Designing a minibinder against CheW

The starting design is a 65-residue minibinder with four helices, and the model finds no confident way to seat it on the target. That target is CheW from Caldicellulosiruptor, an adaptor protein in bacterial chemotaxis. All structures and effects on binding described here come from computation, not experiment.

Target sequence: MEQYLIFRLADEHYGLNVNNIENIEKLMPITRVPHTKEYVKGVINLRGEIVPVIDLREKIGVEKEDFGEETRILIVNWKSEFKVGLIIDEVLDVVYLSKEDFDQATRDRNEFKFSIAKYNGLLINIINLEDVLFEKTEEV

Starting binder: MNLNKKEEIQVLAKLSQKELKEVGTEGDPEKQIKLLEKFAEKHKNDPEKHFGWMYLAEKAKKEAQ

Modelled complex:
Amino acid sequence: MEQYLIFRLADEHYGLNVNNIENIEKLMPITRVPHTKEYVKGVINLRGEIVPVIDLREKIGVEKEDFGEETRILIVNWKSEFKVGLIIDEVLDVVYLSKEDFDQATRDRNEFKFSIAKYNGLLINIINLEDVLFEKTEEV
Amino acid sequence: MNLNKKEEIQVLAKLSQKELKEVGTEGDPEKQIKLLEKFAEKHKNDPEKHFGWMYLAEKAKKEAQ
Repeated sequence: MEQYLIFRLADEHYGLNVNNIENIEKLMPITRVPHTKEYVKGVINLRGEIVPVIDLREKIGVEKEDFGEETRILIVNWKSEFKVGLIIDEVLDVVYLSKEDFDQATRDRNEFKFSIAKYNGLLINIINLEDVLFEKTEEV
Repeated sequence: MNLNKKEEIQVLAKLSQKELKEVGTEGDPEKQIKLLEKFAEKHKNDPEKHFGWMYLAEKAKKEAQ
């Protein structure tokens, strides 16, 4: 049984293991960097540390909502190597999920595959952090 | 250092926010390319920063063609 942050992207529900989350920040000014991939929104300065920010909605390919008062930046730490901010539409809950909560099936969205958990009648798309940070967009 | 595949987020994390902001406020594509190259030269003795600025400079040049 592990803790998951449940959050919203558009009208869908997503979950990320809390062990990957260092902090949850309110939206703040992002220093735009031109010529990056469109889902890379720029960088922020967190206590003197430069943290790249990606728009998770654009990365996964869900419909974008305008930024609002509920918009958050999830600060995730990748294997203690570097931090990334993930823009999400709203934090909903922190829940414990056990193996019984997970479906055997997966859900595809574009090139991403999500494990599915069921919680309080909701279907939760469980994010593997590696897949969204280093998701294969092969060129060639 | 992995040269086969490098994510933009790893590259951007190595660069100065002040210099990134300066680049971002330049609206003239040709001036922006020169600014990116200037920062690459400025940091030529820091391999990770030099690579990052060269990466952005090459992306900018490709978009301008």

Mutations always refer to the binder, and each design is built on, and compared with, the best design so far.

Q17N+E63N shortens polar side chains in helices 2 and 4 and removes one negative charge. Predicted affinity decreases. Neither this design nor the start has a reliable pose, so contacts cannot explain the difference.

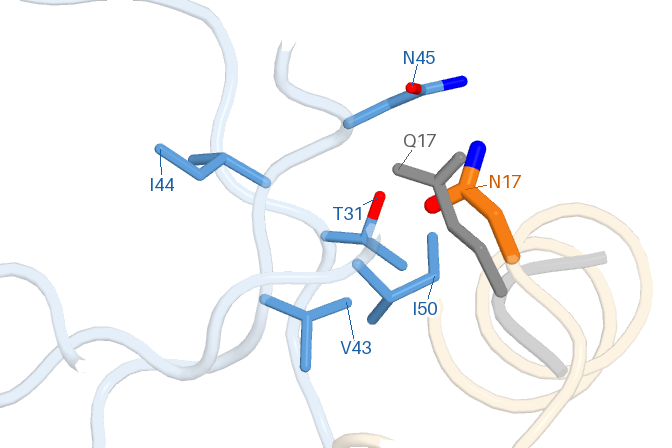
Q17N near target T31, V43, N45 and I50, with the old side chain gray, the new one orange and target residues blue. Each close-up shows one of several predicted models, with close polar atoms joined by dashes; the description keeps to bonds found in a majority of the models.

E8K+I9K puts two lysines in helix 1, and predicted affinity decreases. The pair reverses a charge and removes a hydrophobic side chain, but with the placement still uncertain, neither change can be tied to a lost interaction.

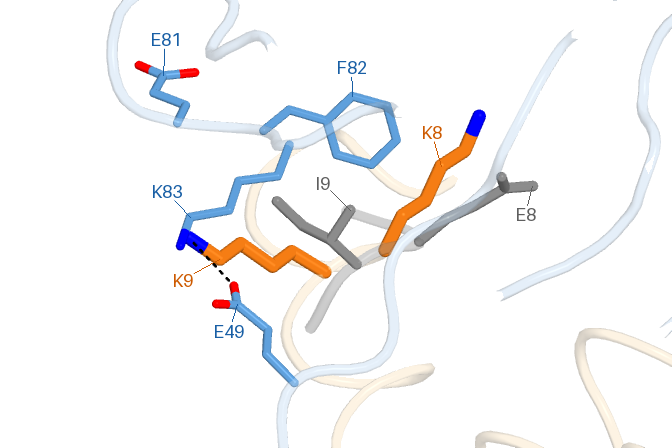
E8K and I9K near target E49, E81, F82 and K83, with the old binder overlaid on the new pose.

L20I+K59R, in helices 2 and 4, increases predicted affinity greatly, and a defined pose appears. The branched I20 rests against target V33 and V43, a natural hydrophobic match. R59 lies against target H35 and hydrogen bonds to its backbone, despite the like charge of target K37 nearby. Either mutation or both could be responsible, and both are carried forward.

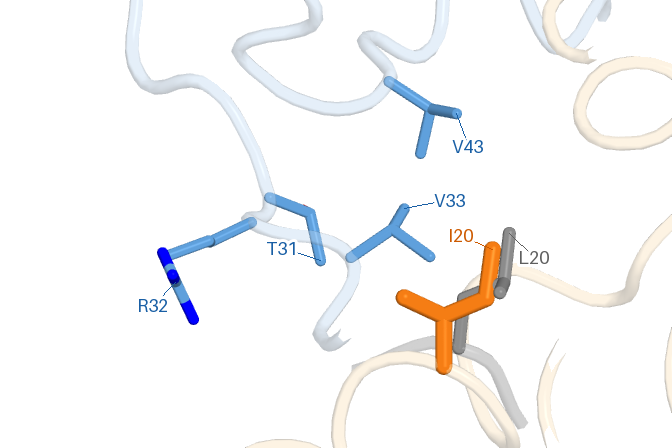
L20I beside target T31, R32, V33 and V43.

With I9W+E63L, in helices 1 and 4, predicted affinity decreases. I9 touches target P52, F82 and L133. The larger tryptophan keeps the first two, adds target I54, V84 and F134, and hydrogen bonds to the L133 backbone. Meanwhile, L63 still meets target H35 but cannot form the glutamate's hydrogen bond. That loss, or strain from the bulky ring, may outweigh the added contacts.

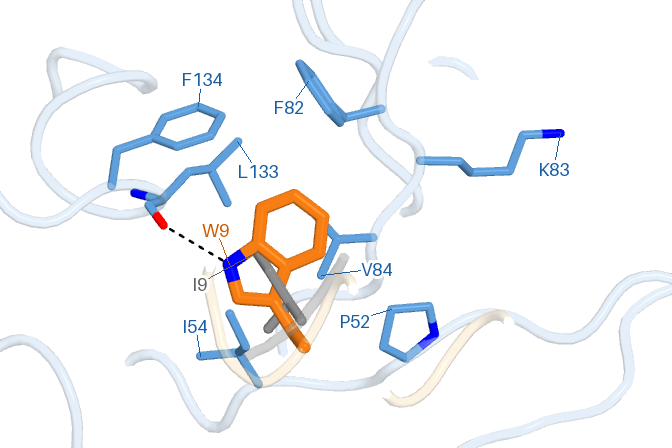
I9W among target P52, I54, F82, V84, L133 and F134.

E7F+A13Y adds two aromatic rings to helix 1 and decreases predicted affinity. F7 stays against target F134 and E135 but loses the hydrogen bond E7 makes to the E135 backbone. Y13 reaches target F82 as well as P52, which alanine already touches. Contacts shift elsewhere too, with binder L12 leaving target V33 and R59 no longer packing against target H35, so the rings may disturb how the binder sits.

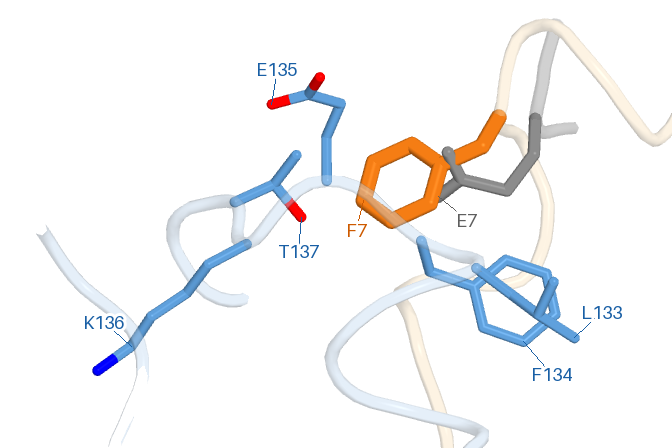
E7F beside target L133, F134, E135 and K136.

L56Y+E63P changes two helix 4 residues, and predicted affinity decreases. Position 56 trades a hydrophobic contact with target V33 for contacts with target H35 and T36. Proline gives up both the packing and the hydrogen bond of E63 with H35, and may distort the end of the helix. Binder I9 also loses target L133.

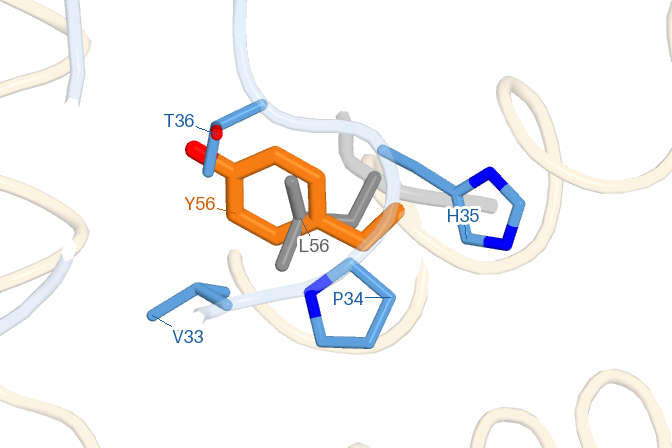
L56Y beside target V33, P34, H35 and T36.

For K21R+R59Y, in helices 2 and 4, predicted affinity decreases sharply. Before the change, K21 touches target T31 and R59 bonds to the target H35 backbone; afterwards there is no dependable pose. Lysine to arginine is conservative, which makes the stiff, bulky tyrosine the likelier cause, though it is not tested alone.

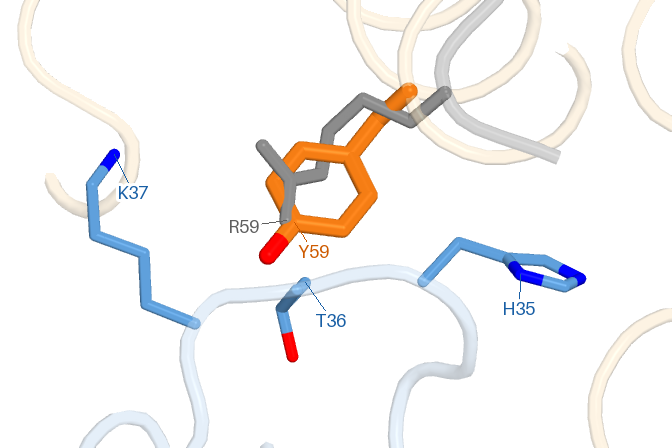
R59Y near target H35, T36 and K37.

A13V+Y55M, in helices 1 and 4, decreases predicted affinity. Valine contacts target P52 just as alanine does, while methionine loses the tyrosine's faint touch on target K37. These small differences explain little, although both valine and tyrosine at 13 now appear in less favored designs, suggesting limited room there.

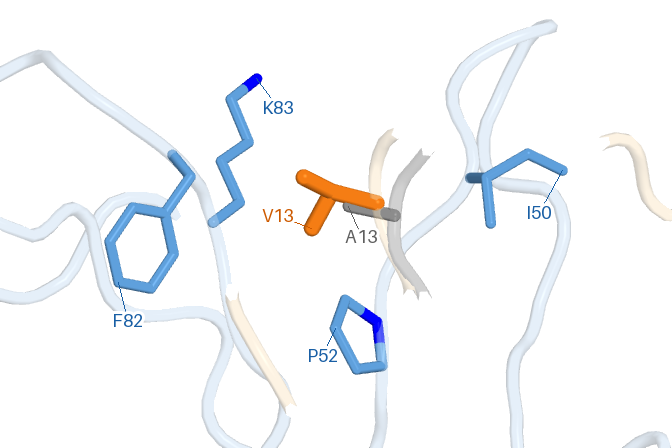
A13V beside target I50, P52, F82 and K83.

K21T+R59Q leaves predicted affinity essentially unchanged, and the pair is not kept. T21 only grazes target T31. Q59 loses the backbone hydrogen bond and most of the packing with target H35, but also removes a positive charge near target K37, while binder Q32 gains contact with H35. These effects may cancel. Arginine is evidently not indispensable at 59.

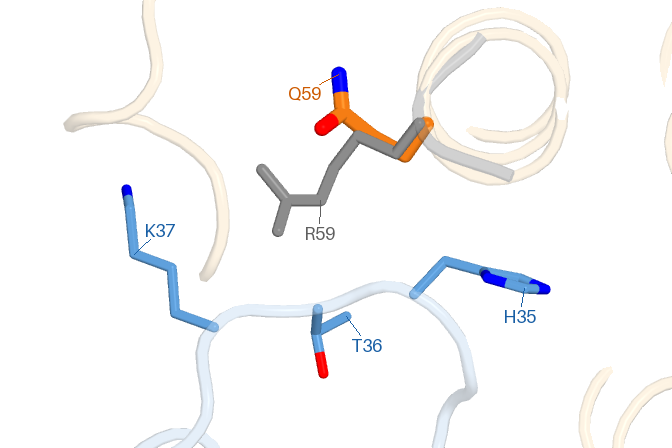
R59Q near target H35, T36 and K37.

K5L+A13G, both in helix 1, brings a large increase in predicted affinity. Where K5 has no lasting contact, leucine nestles among target K37, Y39, I54, K59, L133 and E135. Hydrophobic side chains and the carbon stems of charged ones line this site, which suits a leucine. G13 only brushes target I50 and P52, perhaps letting the helix settle closer. Binder K6 gains a salt bridge to target E81 and contact with F82, and binder L3 gains a backbone hydrogen bond to target K37. Both mutations join the best design so far, their separate shares unknown.

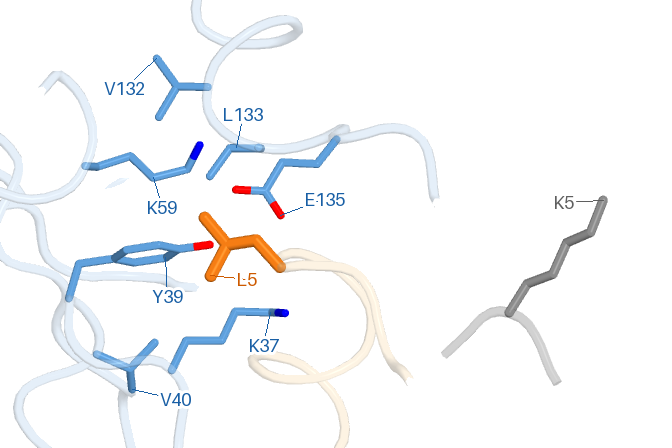
K5L among target K37, Y39, K59, L133 and E135, with the old binder overlaid on the new pose.

With L12H+A60Q, in helices 1 and 4, predicted affinity decreases steeply and the pose becomes uncertain. L12 had covered target T36 and P52, and A60 had sat against target H35. Burying a polar histidine in place of leucine is plausibly costly, and glutamine may crowd a spot that fits alanine.

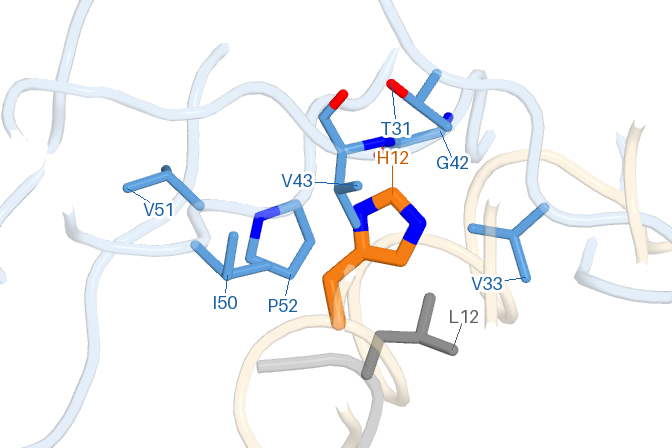
L12H near target V33, V43, I50 and P52, with the variant overlaid on the earlier pose.

K6H+L36E, in helices 1 and 3, makes little difference to predicted affinity and is set aside. H6 loses the salt bridge to target E81 but keeps the packing on target F82 and F134 and the backbone hydrogen bond with L133. Position 36 only skims target H35 either way. The salt bridge therefore seems dispensable.

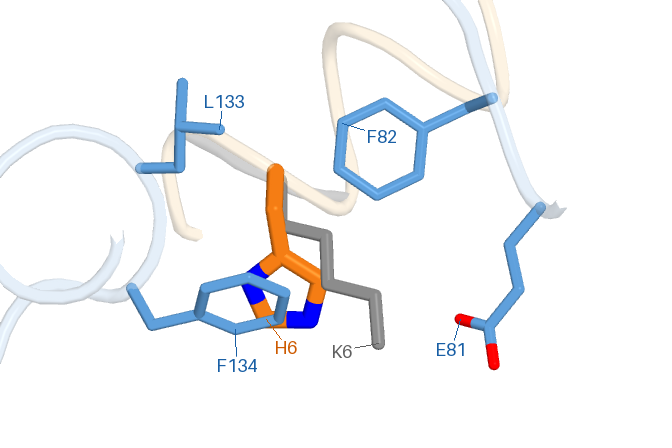
K6H beside target E81, F82, L133 and F134.

N2K+G24M decreases predicted affinity. Position 2, in the N-terminal loop, stays clear of the target with either residue. In helix 2, methionine presses on target R32 and P34, which glycine scarcely reaches. The contacts do not account for the decline, though crowding or the added charge could contribute.

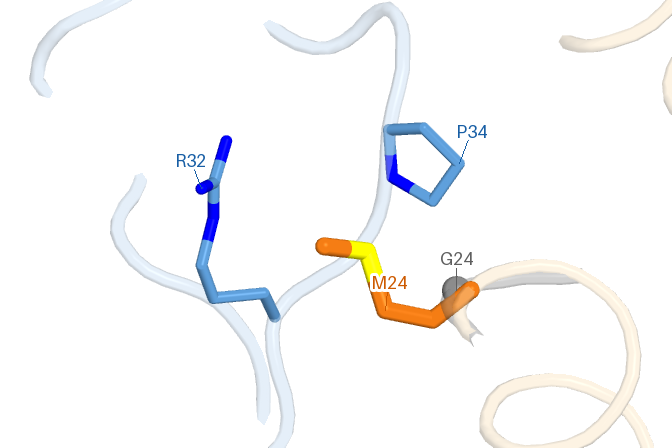
G24M beside target R32 and P34.

L5H+E63V, in helices 1 and 4, produces a large decrease in predicted affinity. Histidine holds none of the leucine's contacts, and the links from binder L3 to target K37 and from K6 to target E81 and F82 disappear too. Valine loses the hydrogen bond and most of the contact with target H35. Although two sites change, the pattern supports L5 as a hydrophobic anchor for the start of helix 1.

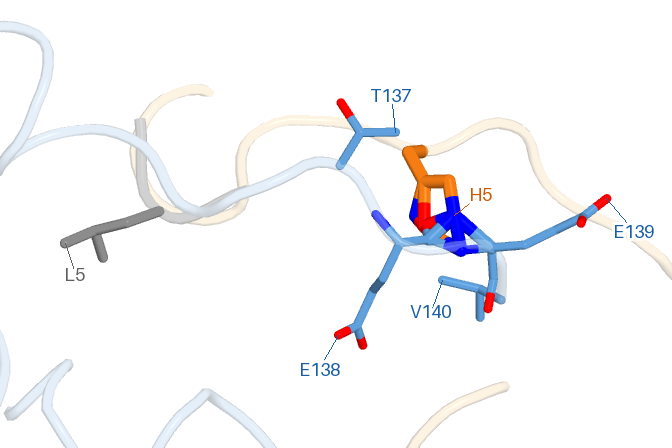
L5H near target T137, E138, E139 and V140, with the old binder overlaid on the new pose.

After G24A+A60G, in helices 2 and 4, predicted affinity stays about level, and neither mutation is retained. A24 is as marginal to target R32 and P34 as glycine, while G60 loosens the contact with target H35. Both positions appear to tolerate either of the two smallest residues.

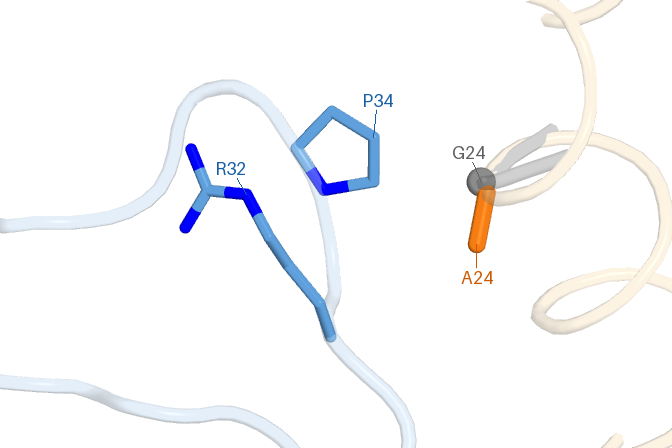
G24A beside target R32 and P34.

G27P+F51I, in the loop after helix 2 and in helix 4, increases predicted affinity, and both mutations are kept. Neither position steadily touches the target before or after, and binder K6 even loses its backbone hydrogen bond with target L133. The interface thus offers no explanation. Proline may stiffen the loop, or isoleucine may alter the binder's own packing.

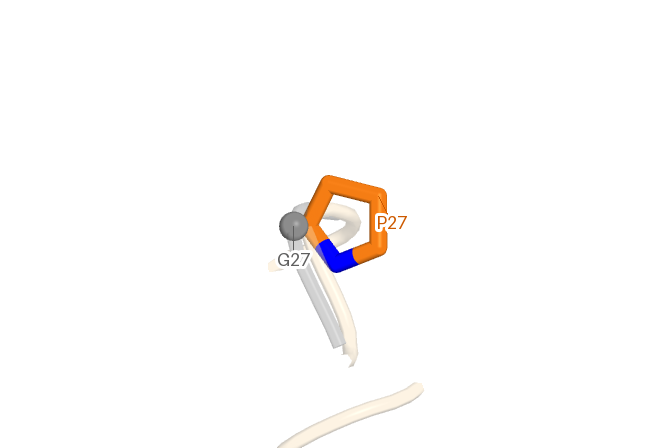
G27P, with no target residue close enough to be drawn.

This is the best design overall, carrying K5L, A13G, L20I, G27P, F51I and K59R. It has a confident modelled interface and far higher predicted affinity than the start.

Final binder: MNLNLKEEIQVLGKLSQKEIKEVGTEPDPEKQIKLLEKFAEKHKNDPEKHIGWMYLAERAKKEAQ

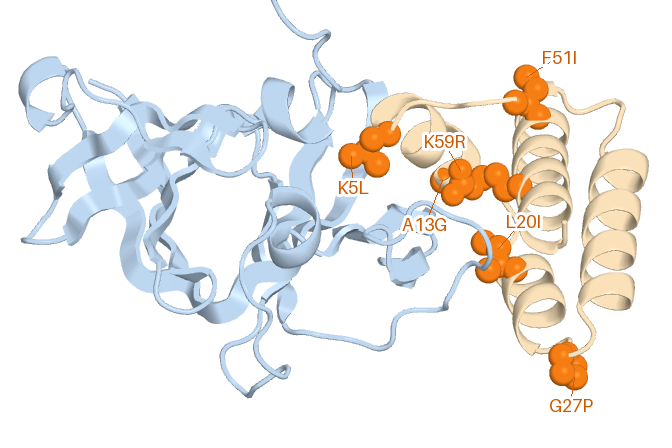
The final complex, with the target pale blue, the binder pale orange and side chains that differ from the start as orange spheres.

The predictions favor medium-sized aliphatic side chains on the target's hydrophobic patches. Binder L5 fills the site around target Y39, I54 and L133, I9 covers target P52, I54, F82 and V84, and L12 meets target T36 and P52. Binder I20 and L56 converge on target V33, with I20 also reaching V43.

Polar groups complete the modelled interface. Binder L3 and E8 hydrogen bond to the target K37 backbone, Q17 to target T31 and N45, and Q32 and E63 to target H35. Binder R59 bonds to the backbone of target H35 and T36, though glutamine appears acceptable there. Every design replacing E63 fares worse, so glutamate is the safer choice.

The predictions also favor small residues at binder positions 13, 24 and 60, and keeping P27 with I51 away from the interface. They argue against histidine at 5 or 12, proline at 63, and new aromatic bulk at 7, 9, 13, 56 or 59. Because all mutations come in pairs, these single-position preferences remain inferences.